Biochemist: The target is a Sordariomycetes protein with an Xaa-Pro dipeptidyl-peptidase C-terminal domain.

Its sequence: MRYYLNPQQELTNDENVMKLPESKITYKALGSLDDPQFVTFSTGFTKETEITSHIVAHLNVSVESSAEQQQSDPVVEADLDLFVTLWHLDSQGQEILYTGAVGDPVSLTKGWLRCSLRKVEDKHPQHRSYLPYRQYFSTDEELLTPNIIYAVDVEIWPTNVVMNGGDTLVLEIASGDTTGSGLFRHESKVDRDPAPLAGWNNIHLGGGKLNYLELPIIPQNS

The starting minibinder, 63 residues long: MKELLEAMKKEEGIKIGSKYLKDNPGEAASEKFLEFMREKRKELNLRHGAFIAILVYVKEKLR

Predicted structure:
């Protein structure tokens, strides 16, 4: 089931969000634990809803260079790191924490993509719309041109959760790890070159574009 | 005692965010609101998950 991002920072099932005037939501690149840079989108559930298996975020993104880079007139090849976190809030608005690999409290689930590595092999036998297949070869790297919009798919780690009536799901999109835990923390820390990553990250809404969270919801028979 | 102090921090964050949005209608998705709340997160020493929860709660109650 698809939940679409809108300019009001909601997740909605209304596909008509693509008919909205073109707009963007901007957040600073190179966020860190001490200076988290992010945007959120949320939805409430009115009834018990079971979410299981793989989750994909489909996003239309661009990088925007700083004013200093624009003044120097360089041909700039850029990159964009997408740190995606799902948060589960109970009906009282309290975050529900899960147990991580070392017993630490963590969010519901996470995903990561460096957008220069966005290529999928959609013709590969293992490729699925809900589980994109990537081999991450060095020849698959395609840096971004600033101010060009790219559609990307971010794999979010599989989970099994029951949302109760009154619970909220939050999609957080960040330019750095915001929790200090999870599977991609090591790679983001070692491999973050500020030259291609610096600036501003945009999520482009409306104008015929769809941004969505693909949630594998188990059908309810009652 | 720690749980009580965390609950008090969350309640204070909700109060601060709600007042801002009451005084600034339509600003719930604005960068100005988010930057204001980031400063309050630092002052209250809120963990990130609690900060996310406050932001979502305040927006939902004012819609």
């Amino acid at each position: 089931m698809r939940y679409y991002l809108n300019p009001q920072q909601e997740l909605t099932n209304d596909e008509n969000v693509m008919k909205l005037p073109e707009s963007k939501i901007t957040y600073k690149a190179l966020g860190s634990l001490d200076d988290p840079q992010f945007v959120t989108f949320s939805t409430g559930f009115t009834k018990e809803t079971e979410i299981t298996s793989h989750i994909v975020a489909h996003l239309n993104v661009s990088v925007e260079s700083s004013a200093e880079q624009q003044q120097s007139d360089p041909v700039v090849e850029a990159d964009l790191d997408l740190f995606v976190t799902l948060w589960h809030l109970d009906s009282q608005g309290q975050e529900i924490l899960y147990t991580g690999a070392v017993g630490d409290p963590v969010s519901l689930t996470k995903g990561w993509l460096r957008c220069s590595l966005r290529k999928v092999e959609d013709k590969h036998p293992q490729h699925r719309s809900y589980l994109p297949y990537r081999q991450y070869f060095s020849t698959d790297e395609e840096l971004l041109t600033p101010n060009i919009i790219y559609a990307v798919d971010v794999e979010i780690w599989p989970t099994n959760v029951v949302m109760n009536g009154g619970d909220t799901l939050v999609l957080e999109i960040a330019s750095g790890d915001t929790t200090g835990s999870g599977l991609f923390r090591h790679e983001s820390k070692v491999d973050r070159d500020p030259a291609p990553l610096a600036g501003w990250n945009n999520i482009h809404l409306g104008g015929g574009k769809l941004n969505y969270l693909e949630l594998p919801i188990i059908p309810q028979n009652s | 005692m720690k749980e009580l102090l965390e609950a008090m921090k969350k309640e204070e964050g909700i109060k601060i965010g709600s007042k801002y949005l009451k005084d600034n209608p339509g600003e719930a998705a604005s960068e100005k609101f988010l930057e204001f709340m980031r400063e309050k997160r630092k002052e209250l020493n809120l963990r990130h998950g609690a900060f996310i929860a406050i932001l979502v709660y305040v927006k939902e109650k004012l819609r």

Where is the site?

Structural biologist: On the target's strands carrying Phe38, Trp87, Leu89 and Val170, and the neighbouring loops. All structures and outcomes here are computed, and none is experimentally tested. Each mutant is built on, and compared with, the current lead, initially the starting design.

Biochemist: The binder's Lys10, in helix 1, hydrogen-bonds to target Gln94, and its Lys59, in helix 3, to Gln9. What is the expected outcome of K10H with K59L?

Structural biologist: Probably much weaker binding. No reliable pose emerges. Leucine's side chain cannot hydrogen-bond and histidine has less reach, so either could be responsible.

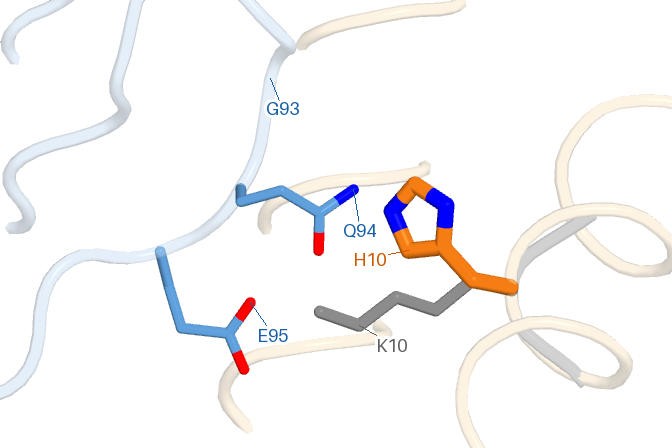
K10H near target Gly93, Gln94 and Glu95, with the old side chain gray, the new orange and target residues blue. Throughout, dashed lines are the polar contacts of just the one model drawn; only those that persist from model to model count as bonds in the text.

Biochemist: Binder loop residue Arg47 forms a salt bridge with target Glu95. Should R47S count as a gain-of-binding mutant?

Structural biologist: No, a large loss is predicted, with no dependable placement. Serine is short and uncharged, though that doesn't establish the bridge as the cause.

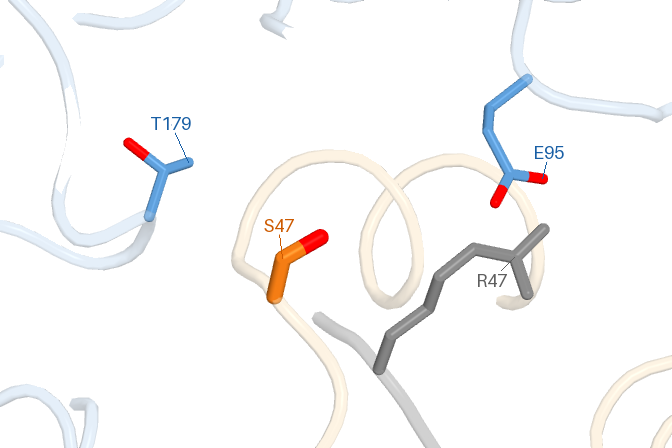
R47S with target Glu95 and Thr179.

Biochemist: The binder's Glu31, in helix 2, grazes target Trp200, and its Ala53, in helix 3, rests against Leu89. True or false: E31V with A53G changes binding very little.

Structural biologist: False; predicted binding deteriorates and the pose becomes uncertain. Glycine removes a packing methyl and may loosen the helix, but valine could contribute too.

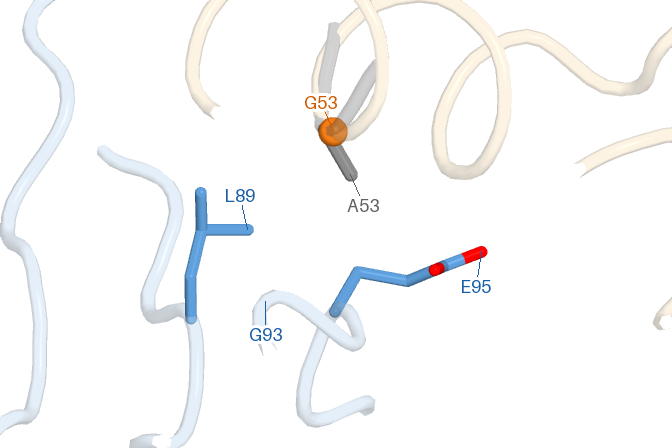
A53G with target Leu89, Gly93 and Glu95.

Biochemist: Besides Glu31, the binder's helix 2 has Leu34 against target Phe38 and Arg38 hydrogen-bonded to Pro36's backbone. Its terminal Arg63 pairs with target Glu10. With E31D, L34V, R38G and R63L, should we expect improvement?

Structural biologist: No, expect a decline. The binder isn't placed convincingly, perhaps because both arginines disappear and the packing residue shrinks.

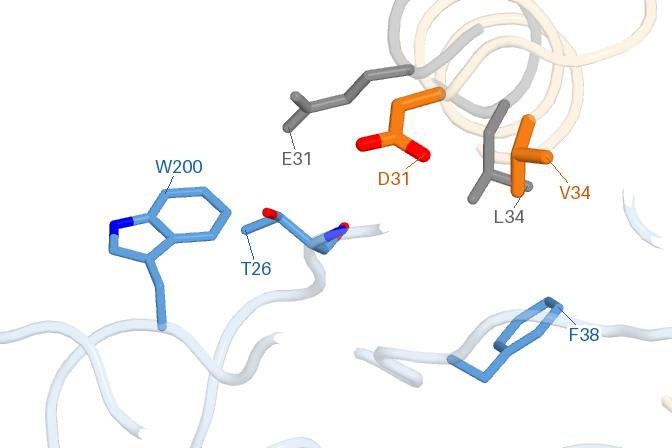
E31D and L34V with target Thr26, Phe38 and Trp200.

Biochemist: The binder's Gly49, in helix 3, brushes target Trp87 and Glu95. What should G49A do?

Structural biologist: Probably leave binding about unchanged, so the lead stays. The new methyl packs against Trp87, while binder Arg47 and Ala50 lose their salt bridge and backbone hydrogen bond to Glu95. These may cancel out, and Arg47's bridge alone seems unlikely to explain R47S.

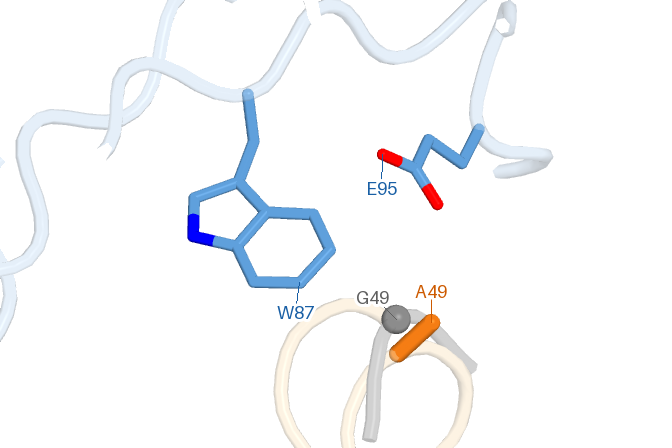
G49A with target Trp87 and Glu95.

Biochemist: Binder loop residue Ala29 lies against target Gln9, while Lys10, Arg47 and Arg63 keep their original partners. Is K10L, A29Y, R47H and R63S a gain-of-binding combination?

Structural biologist: No, it loses binding in the prediction and has no trustworthy pose. Three basic side chains go and a bulky ring arrives, so blame can't be assigned.

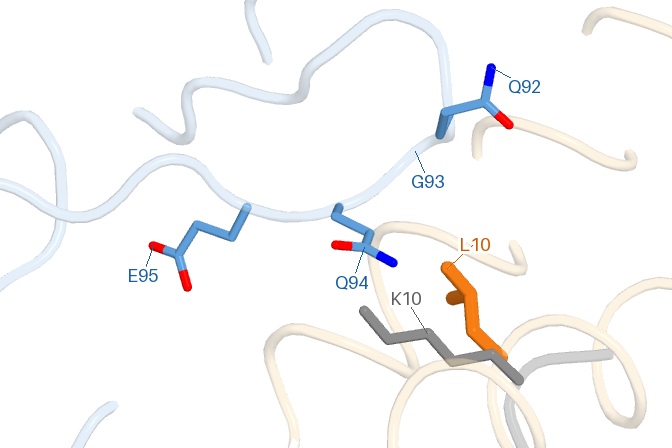
K10L with target Gln92, Gly93, Gln94 and Glu95.

Biochemist: In the binder's helix 3, Leu55 contacts target Phe38, and Val56 contacts Ser42, Leu89 and Val170. Glu31 and Gly49 make their light contacts. True or false: E31N, G49A, L55H and V56A together change little.

Structural biologist: False; predicted binding improves, and this becomes the current lead. Asn31 makes a backbone hydrogen bond with target Gln9, and Ala49 packs on Trp87, again at the expense of the Glu95 contacts. His55 only skims Thr40, and Ala56 skims Leu89 and Val170. Binder Arg38 gains contact with target Phe38, while Ala53 leaves Leu89. The binder may be reseating, but no single mutation can take credit.

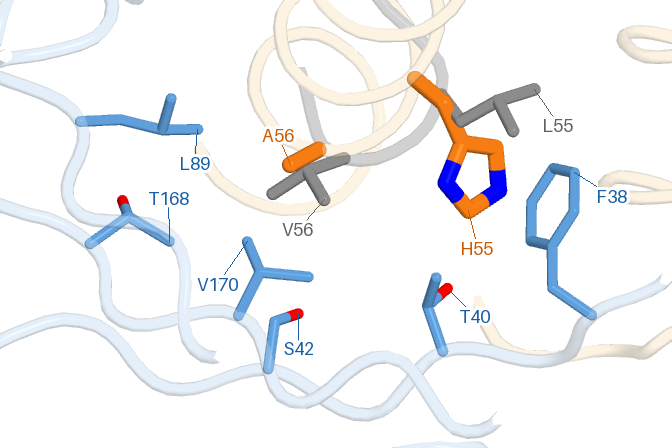
V56A and L55H with target Phe38, Thr40, Ser42, Leu89 and Val170.

Biochemist: The binder's Phe51, in helix 3, packs against target Phe38, and Ala56 sits lightly by Leu89 and Val170. Should F51Y with A56T improve it?

Structural biologist: No, expect a steep decline, without a credible pose. Both add hydroxyls near hydrophobic surface, where burying them may be costly.

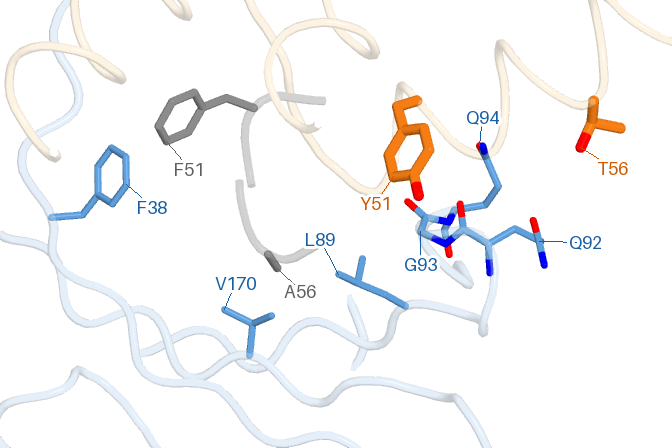
F51Y and A56T with target Phe38, Leu89 and Val170.

Biochemist: Binder Ala29 now rests on target Gln8. What is expected of A29G?

Structural biologist: Probably much stronger binding, making it the current lead. Gly29 just grazes target Pro7, Gln8 and Gln9. Binder Lys10 gains a salt bridge to Glu95, although Glu6 approaches that same negative charge. Binder Arg38 trades its hydrogen bond from Phe38's backbone to Gln37, and Arg41 leaves Pro36. These exchanges don't clearly explain the gain; glycine may let the loop settle better.

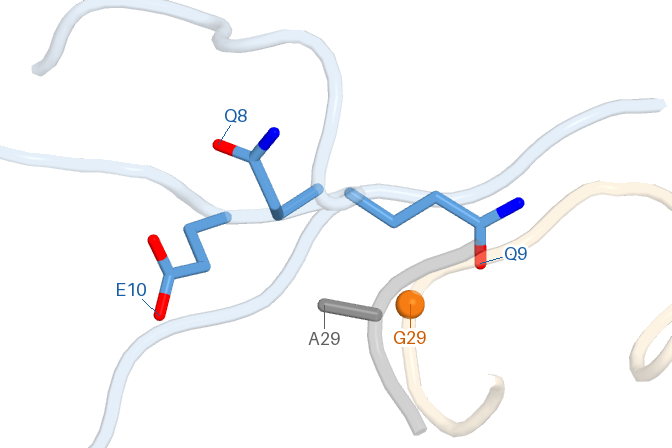
A29G with target Gln8, Gln9 and Glu10.

Biochemist: The binder's His48, in helix 3, packs against target Phe38, Trp87, Glu172 and Thr178, hydrogen-bonding to Glu172. Its Lys59 hydrogen-bonds to Ser42 and Gln9's backbone. Is H48Y with K59R a gain-of-binding mutant?

Structural biologist: Yes, a gain is predicted, and both mutations join the lead. Tyr48 keeps those contacts and adds Pro36. Arg59 hydrogen-bonds to Gln9, Thr40 and Ser42. Binder Ala56 and Glu60 gain packing, while the recent contacts with Glu95 and Gln37 go. A larger ring and a guanidinium with more hydrogen-bond donors could both help.

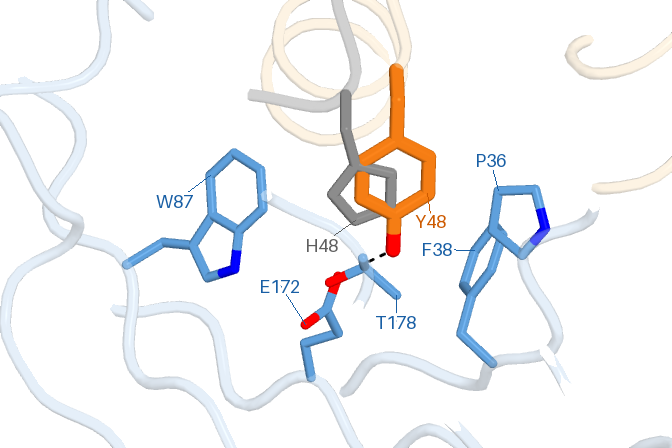
H48Y with target Pro36, Phe38, Trp87, Glu172 and Thr178.

Biochemist: The binder's Glu60, in helix 3, hydrogen-bonds to target Ser42 and touches Thr43 and Thr168. Its Arg63 bonds to the backbone of Gln8 and Gln9 and lies against Glu10. True or false: E60M with R63A changes little.

Structural biologist: False; modelled binding deteriorates sharply and no pose is convincing. Neither replacement can keep those hydrogen bonds, which may anchor the binder's end.

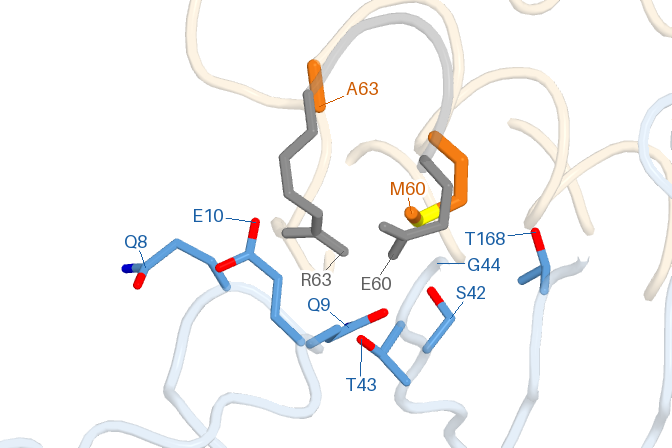
E60M and R63A with target Gln8, Gln9, Glu10, Ser42 and Thr43.

Biochemist: Binder loop residue Ala28 hardly reaches target Gln9. Should we expect A28L to help?

Structural biologist: No, expect a severe decline, with placement uncertain. So faint a contact doesn't explain it; leucine may disturb the loop.

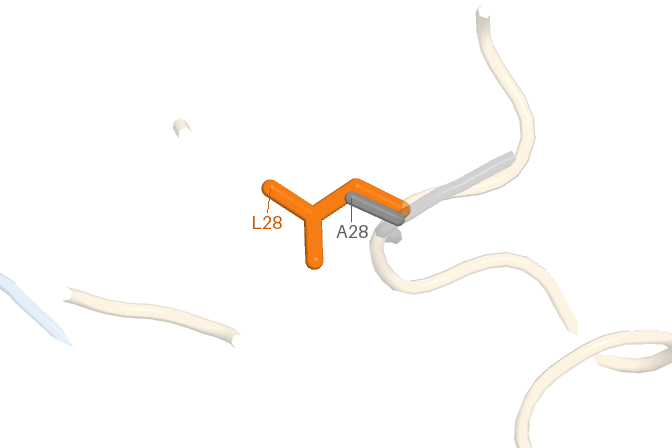
A28L, with no target residue close enough to draw.

Biochemist: Binder Asn31 hydrogen-bonds to target Gln9, Ala56 packs on Val170, and Arg59 and Arg63 hold the contacts just described. What is expected of N31T, A56S, R59F and R63N?

Structural biologist: Probably far weaker binding. The pose is unreliable, plausibly because three partners of Gln9 change at once and a hydroxyl arrives beside Val170.

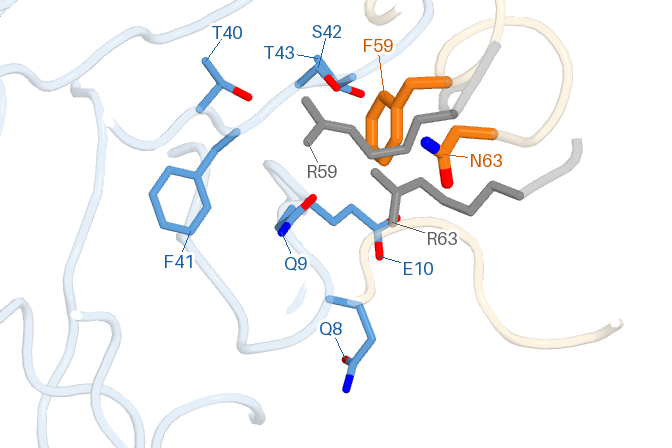
R59F and R63N with target Gln8, Gln9, Glu10, Thr40 and Ser42.

Biochemist: Binder loop residue Ser30 brushes target Gln9, and binder Arg38 now only grazes target Phe38. Does S30I with R38E gain binding?

Structural biologist: No, it is predicted to lose heavily, with no settled pose. Such light contacts explain little; loop bulk or the charge reversal might matter.

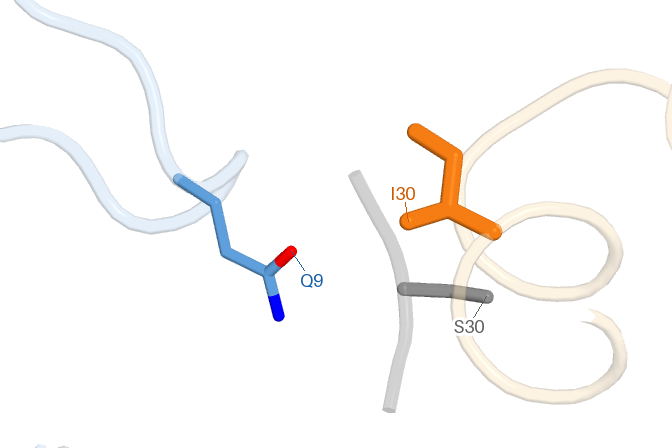
S30I with target Gln9.

Biochemist: Binder Ala49 packs on target Trp87, and Glu60 bonds to Ser42. True or false: A49W with E60Q changes little.

Structural biologist: False; computed binding falls steeply and the placement is doubtful. Tryptophan may not fit against Trp87, or Glu60's charge may matter.

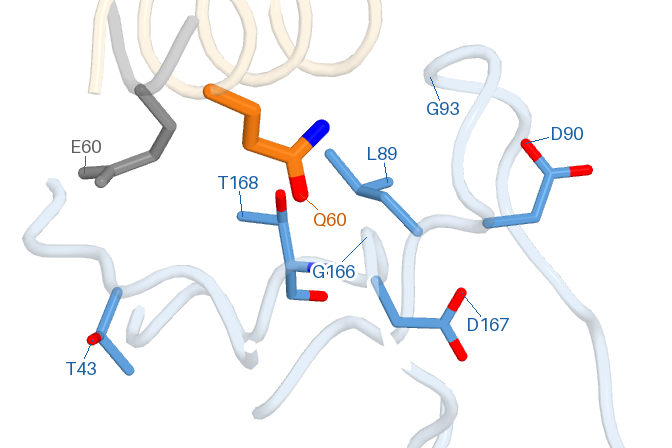
E60Q with target Thr43, Leu89, Asp167 and Thr168.

Biochemist: Which design is best overall?

Structural biologist: The lead carrying A29G, E31N, H48Y, G49A, L55H, V56A and K59R. Its modelled interface is confident, and it is predicted to bind far better than the start.

Its sequence: MKELLEAMKKEEGIKIGSKYLKDNPGEAGSNKFLEFMREKRKELNLRYAAFIAIHAYVREKLR

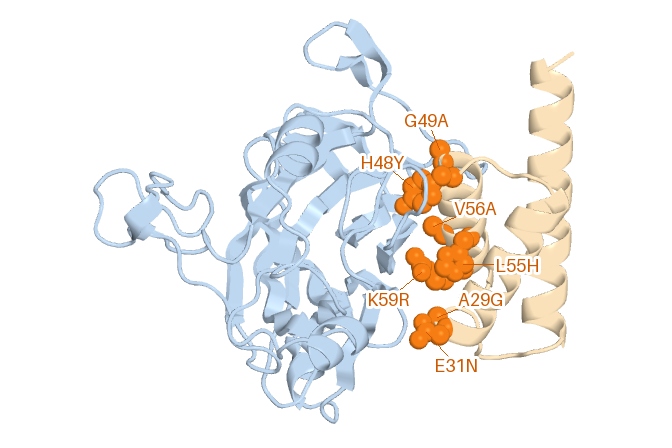
The final complex, target pale blue and binder pale orange, with side chains that differ from the start as orange spheres.

Biochemist: So what does this target want?

Structural biologist: The predictions favor a helix that covers the hydrophobic patch and hydrogen-bonds around its rim. The binder's aromatic Tyr48 and Phe51, with aliphatic Ile52, cover target Phe38, and Tyr48 also bonds to Glu172. Small alanines at binder positions 49, 53 and 56 meet Trp87, Leu89 and Val170.

At the rim, they favor the binder's polar Asn31, Arg59, Glu60 and Arg63 facing target Gln8, Gln9, Thr40 and Ser42, with binder Lys10 and Tyr57 by the Gln92 loop. In the binder's own loop, glycine is preferred at 29.

They argue against leucine at binder position 28 and serine at 47. More tentatively, since these came in combinations, avoid bulk at 29, 30 and 49, hydroxyls at 51 and 56, and stripping the charged side chains from 10, 38, 59, 60 and 63.